Student: The target is an antitoxin Xre/MbcA/ParS toxin-binding domain-containing protein from Pseudomonas.

Target sequence: MSPDQHDRYLEVLDAAKSLFGGDLDAALHWLSCPLKAFGGKAPAAMVTTRLETDTAIELIRRLEHGFVA

Starting binder: EEEVEEELKNLKETLKELKGLFSPEELEKLFKGLSERFLRKVIRKLARKNGLGPGEIDKEIVEEIKERINEAYKSAISD

Folding the sequences together gives this model.
């Protein structure tokens, strides 16, 4: 994994961990699940471009707002 | 109470929006991971409105709210 992709992965992981209330295991499991919203890519794979990563983070933030807010 | 009804309506609307973004299997995995957090939020709000600590809410009421959360989920994904 390139340094840039590693950094973007950490951003996605941090957002997912916040969504699951600090439950790292739940966050990691969900990060590996392919999603229809991402064209069949798992959230952990949304690190190829900045745009792709921002899309994933925005969806995670929408989920957190709707469930946890 | 009315606070609980409002939270359940908000949950149902959120799930309906997500239905267009996720498959039923994806939504189930997400809901299993988050439903407990949502329940705790609702119980905390209910306790605060009644001047109680969260642990002072009757277990029968907690179980009823939990059941209603599951029913809201089922209703949202069936449409």
């Amino acid at each position: 994994m390139s340094p840039d992709q590693h950094d973007r992965y950490l951003e996605v992981l941090d957002a997912a961990k916040s969504l699951f209330g600090g439950d790292l295991d739940a966050a990691l499991h969900w990060l590996s699940c392919p999603l229809k919203a991402f064209g069949g890519k798992a959230p952990a794979a949304m690190v190829t471009t900045r745009l792709e990563t921002d899309t994933a983070i925005e969806l995670i933030r929408r989920l957190e707002h709707g469930f946890v807010a | 109470e009315e606070e609980v009804e409002e939270e359940l309506k908000n949950l149902k609307e959120t799930l309906k929006e997500l239905k267009g973004l996720f498959s039923p299997e994806e939504l189930e995995k997400l809901f299993k991971g988050l439903s407990e957090r949502f329940l705790r939020k609702v119980i905390r709000k209910l306790a605060r409105k009644n001047g109680l600590g969260p642990g002072e809410i009757d277990k029968e009421i907690v179980e009823e709210i939990k059941e209603r959360i599951n029913e809201a989920y089922k209703s949202a994904i069936s449409d």

All structures and outcomes here are computed predictions, with no experimental test behind them.

How does F31Y alter the way the binder recognises the target?

Tutor: Predicted recognition is essentially unchanged. The substitution adds a hydroxyl to an aromatic ring in the binder's helix 2. Neither version settles into a reliable position on the target, so there are no contacts to compare. The starting sequence remains the working design.

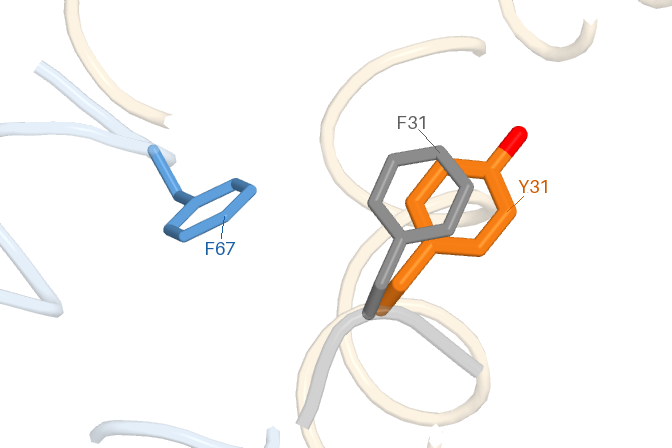
F31Y near target F67, with the old side chain in gray, the new one in orange and target residues in blue. Here and below, any dashes link polar atoms that lie close in one sampled model; some don't hold up in repeat predictions, and the text doesn't count them.

Student: What is the verdict on L18W, E26Q, L30Q and K41G together: tighter, looser or the same?

Tutor: Looser, by prediction. Helix 1 gains a bulky ring, while helix 2 loses two charges and a hydrophobic leucine. The binder's placement stays uncertain, and no single substitution can be blamed. All four are dropped.

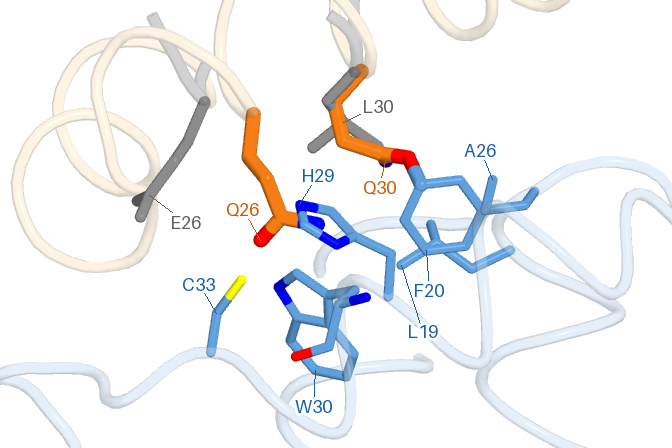
E26Q and L30Q, with the old binder overlaid on the new pose, near target L19, F20, A26, H29, W30 and C33.

Student: Is the interaction likely to be reinforced by E26M?

Tutor: No, it is likely left as is. A flexible, nonpolar side chain replaces an acid in helix 2, but with no dependable binding mode before or after, this says little about what the position needs. E26 stays.

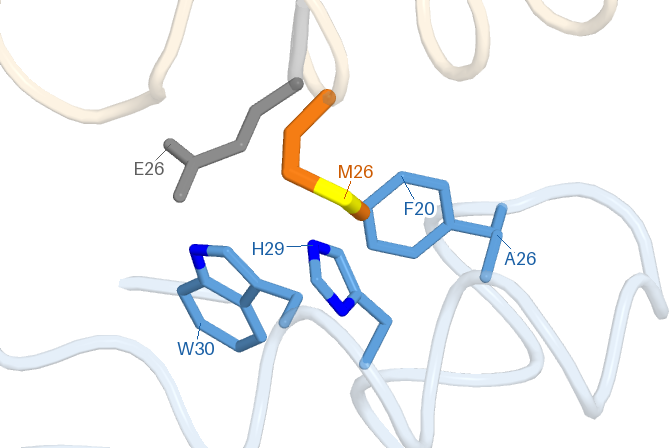
E26M, with the old binder overlaid on the new pose, near target F20, A26, H29 and W30.

Student: How do L18K, L21A and L30F affect recognition?

Tutor: It is predicted to worsen. Two leucines in helix 1 give way to a charge and a methyl group, and one in helix 2 becomes aromatic. Losing hydrophobic surface may hurt, but there is still no trustworthy complex to confirm that. The working design keeps its leucines.

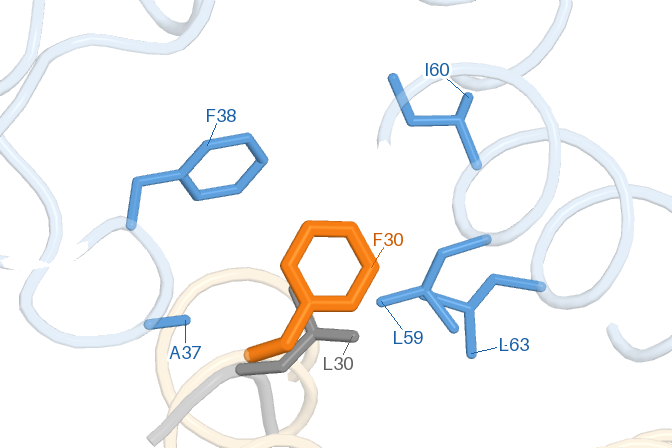
L30F, with the old binder overlaid on the new pose, near target A37, F38, L59, I60 and L63.

Student: Tighter, looser or the same with F22D?

Tutor: Looser, in the model. The loop between binder helices 1 and 2 trades a large nonpolar ring for a small acid, which would be costly to bury. That is only an inference, since neither version docks convincingly. F22 stays.

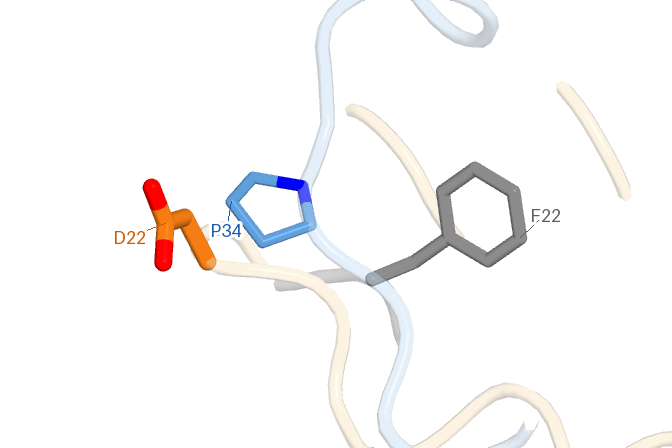
F22D, with the old binder overlaid on the new pose, near target P34.

Student: Is G33M likely to reinforce the interaction?

Tutor: Yes, the predicted gain is large. With glycine at this helix 2 position, the binder has no settled place on the target. With methionine it does, and M33 nestles against target F20, A26, H29 and W30. A flexible, nonpolar side chain plausibly fills a largely aromatic patch that glycine cannot reach, and methionine also favors a helix more than glycine does. This becomes the working design.

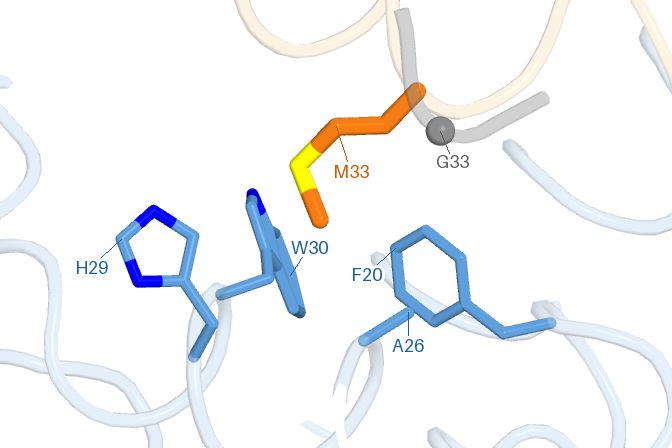
G33M beside target F20, A26, H29 and W30.

Student: What do K12Y, S23T and I43V do to recognition?

Tutor: Predicted recognition improves. In the binder's loop, S23 only grazes target K36, whereas T23 rests against it, perhaps through its extra methyl group. Position 12 in helix 1 and position 43 in helix 2 have no lasting contact with the target before or after. T23 offers the visible explanation, but its effect is not isolated. All three are carried forward.

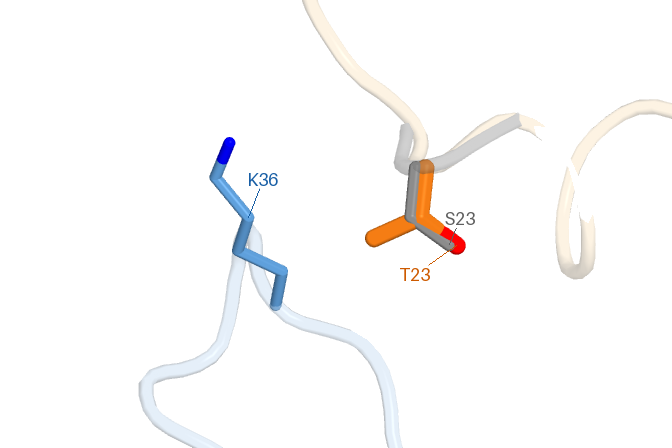
S23T beside target K36.

Student: And the verdict on N10R?

Tutor: About the same predicted binding. N10, in helix 1, makes no stable contact, while the longer arginine reaches the backbone of target H65 and forms a hydrogen bond. Such a bond may gain little over bonding to water. The working design keeps N10.

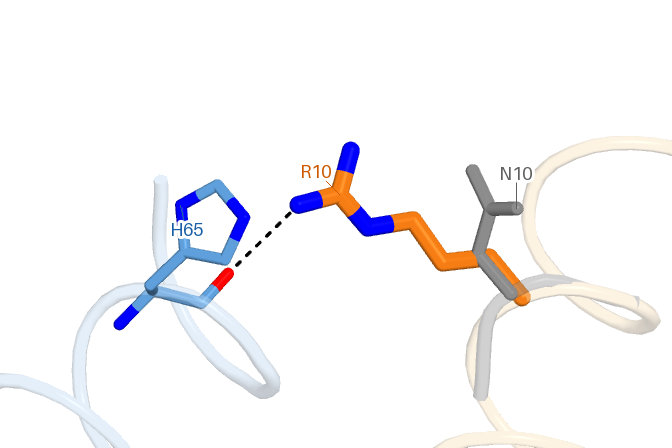
N10R beside target H65.

Student: Is the interaction likely to be reinforced by N10R combined with L15I, F38V and N50Q?

Tutor: Yes, likely reinforced. Binder positions 15 in helix 1 and 38 in helix 2 lie against target F67 both before and after. Position 50 stays out of steady contact, and this time so does R10. The new contacts are elsewhere: binder T14 hydrogen-bonds to the backbone of target G66 and touches F67, and binder K41 hydrogen-bonds to the F67 backbone. Reshaping the hydrophobic side chains may let F67 seat more snugly, though no one substitution can take the credit. All four enter the working design.

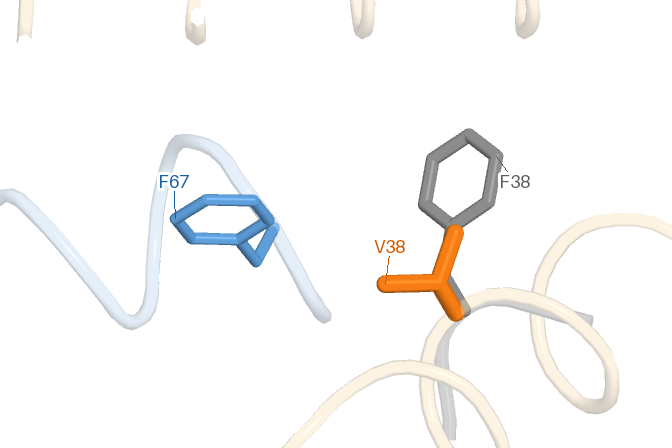
F38V beside target F67.

Student: How does K74E alter recognition?

Tutor: It is predicted to stay much as it is. This reverses a charge in the binder's helix 3, but neither lysine nor glutamate engages the target there, which probably explains the indifference. K74 stays.

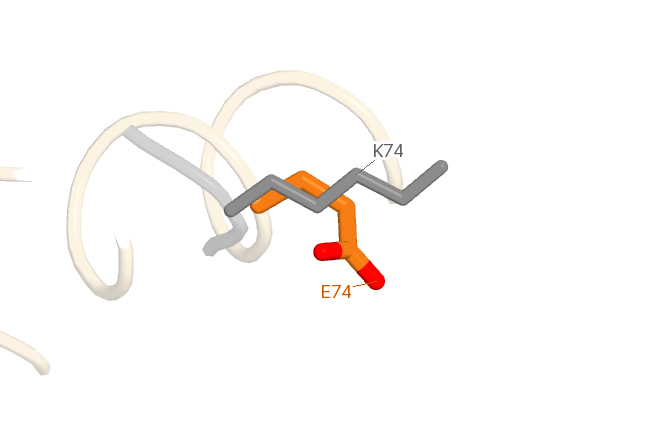
K74E, with no target residue close enough to be drawn.

Student: Does K45I make binding tighter, looser or the same?

Tutor: Looser, the prediction says. K45, in helix 2, just brushes A69 at the end of the target chain, and isoleucine loses that touch. Binder K41 also shifts its hydrogen bond from the backbone of F67 to that of A69. A long, positive side chain may help position the target's tail, although the original contact is too faint to make that certain. The substitution is dropped.

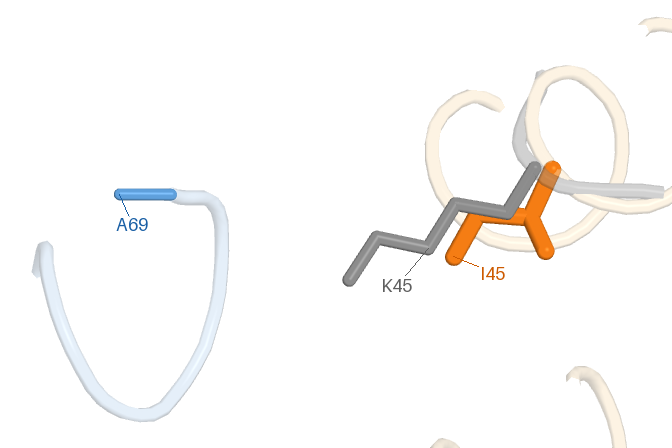
K45I near target A69.

Student: Are E17R, F31P, R37Y and K41I together likely to reinforce the interaction?

Tutor: No, they likely undermine it severely, and the binder no longer has a reliable placement. In the working design, E17 forms a salt bridge with target R62, and F31 skims target F67. R37 hydrogen-bonds to the backbone of target S18 and L19 while lying against F20, G21 and V68. K41 bonds to the F67 backbone and leans on V68.

Arginine at 17 would face a like charge, proline could disrupt helix 2, and tyrosine and isoleucine are poor stand-ins for long, charged hydrogen-bond donors. Any of these could contribute, and none is kept.

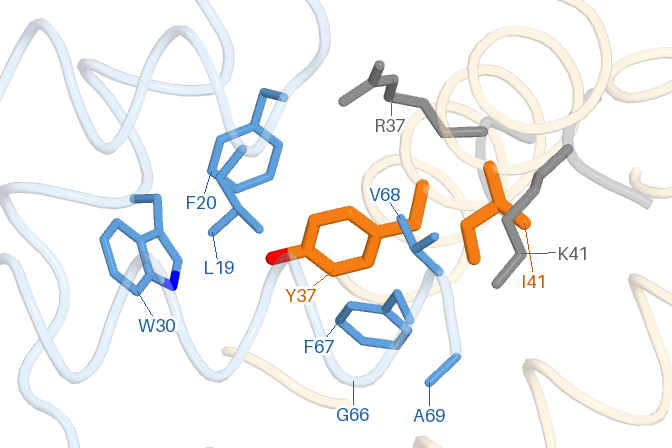
R37Y and K41I near target L19, F20, W30, G66, F67, V68 and A69.

Student: What happens to recognition with L21E?

Tutor: The model shows little change. L21, in helix 1, makes glancing contact with target K36, A37, L59 and R62. Glutamate exchanges those for a salt bridge with R62. The new pairing may simply offset the lost nonpolar contact and the cost of shedding water. L21 stays.

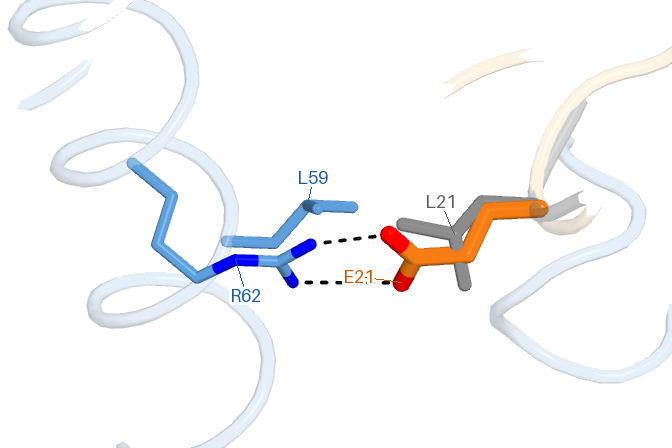
L21E beside target L59 and R62.

Student: What is the verdict on E26K?

Tutor: Predicted binding is much looser. In the working design, E26 lies against target L35 and hydrogen-bonds to the backbone of K36. With lysine, no dependable complex remains. A carboxylate can accept a hydrogen bond from a backbone NH, which lysine's amine cannot, and a positive charge near target K36 may add repulsion. E26 is retained.

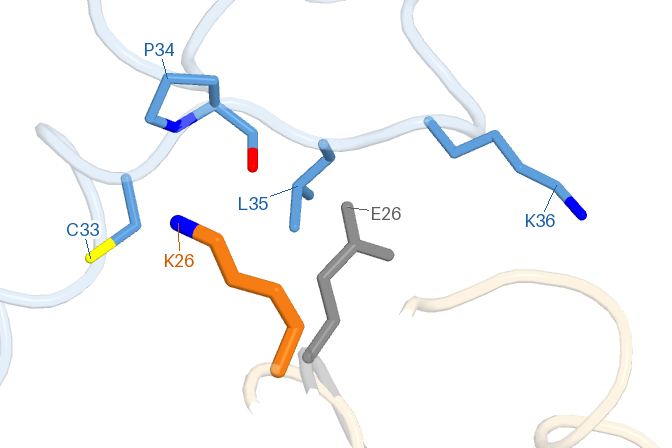
E26K, with the variant overlaid on the earlier design's pose, near target C33, P34, L35 and K36.

Student: Is V38Y likely to reinforce the interaction?

Tutor: No, it likely undermines it. Tyrosine still touches target F67, as valine does, but binder T14 loses its contact with F67, and K41 loses its hydrogen bond to that residue's backbone. Both are also absent in the earlier design with phenylalanine at 38, which suggests that a large ring here keeps F67 from settling between the binder's helices. V38 stays.

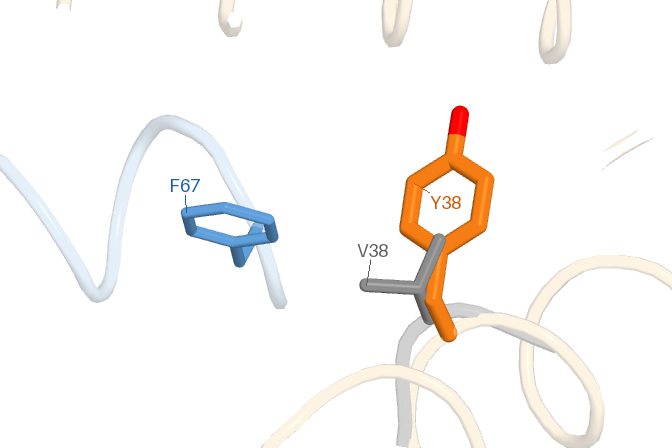
V38Y beside target F67.

Student: How does E26Y alter recognition?

Tutor: Predicted recognition worsens sharply. The glutamate's contact with target L35 and its bond to the K36 backbone give way to a binder with no settled position. Since neutral tyrosine fares badly just as lysine does, charge repulsion cannot be the whole story, and losing glutamate's fit and hydrogen bond is the likelier common cause. The indifference to E26M arises in a binder that has no defined interface to lose. E26 stays.

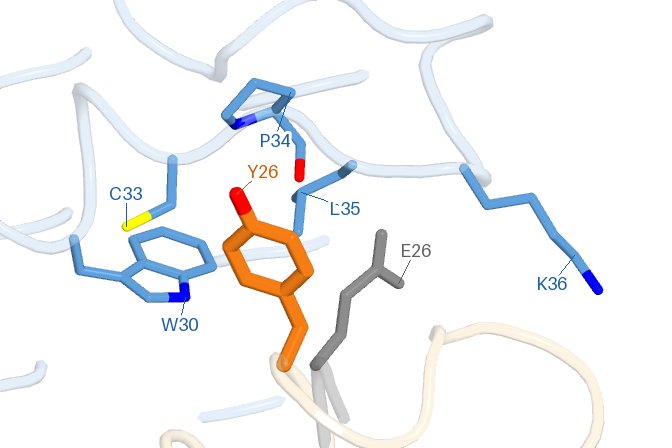
E26Y, with the variant overlaid on the earlier design's pose, near target W30, C33, P34, L35 and K36.

Student: Which design is best overall?

Tutor: The one carrying G33M, then K12Y, S23T and I43V, then N10R, L15I, F38V and N50Q. It is predicted to bind far better than the start, with a confidently modelled interface.

Final binder: EEEVEEELKRLYETIKELKGLFTPEELEKLFKMLSERVLRKVVRKLARKQGLGPGEIDKEIVEEIKERINEAYKSAISD

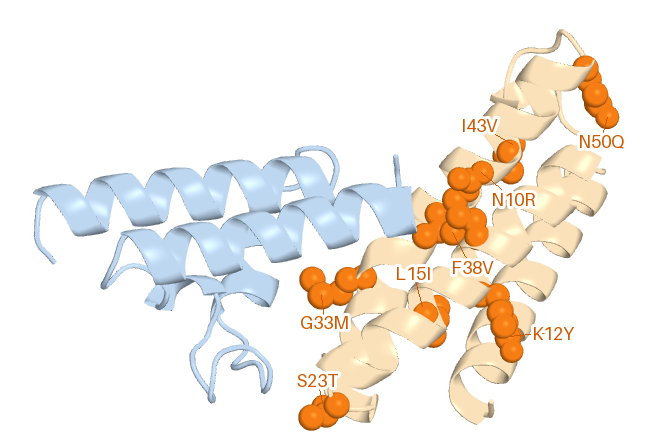
The whole final complex, with the target in pale blue, the binder in pale orange and side chains that differ from the start as orange spheres.

Student: So what does this target want from a binder?

Tutor: The predictions favor a hydrophobic core, supplied by helices 1 and 2 and the loop between them. The clearest gain comes from methionine at binder position 33, against target F20, A26, H29 and W30. Target F67 is surrounded by binder L11, T14, I15, L18, L34 and V38, with a compact side chain preferred at 38. Binder L18, F22 and L30 cover target L63, with F22 also reaching L35 and L59, and L30 reaching W30.

Around that core, the modelled complex relies on polar side chains, many bonding to the target's backbone. Glutamate at binder position 26, bonded to target K36, has the strongest support. Binder R37 bonds to target S18 and L19, K41 to F67, and T14 to G66. Binder E17 pairs with target R62, K29 bonds to H29, and T23 rests on K36. Most of these roles are read from the structure, without a single substitution to isolate them.

The predictions argue against glycine at 33, lysine or tyrosine at 26, aspartate at 22, tyrosine at 38 and isoleucine at 45, and against combining a helix 2 proline with the loss of E17, R37 and K41. An extra polar contact from position 10 or 21 brings no clear predicted gain on its own.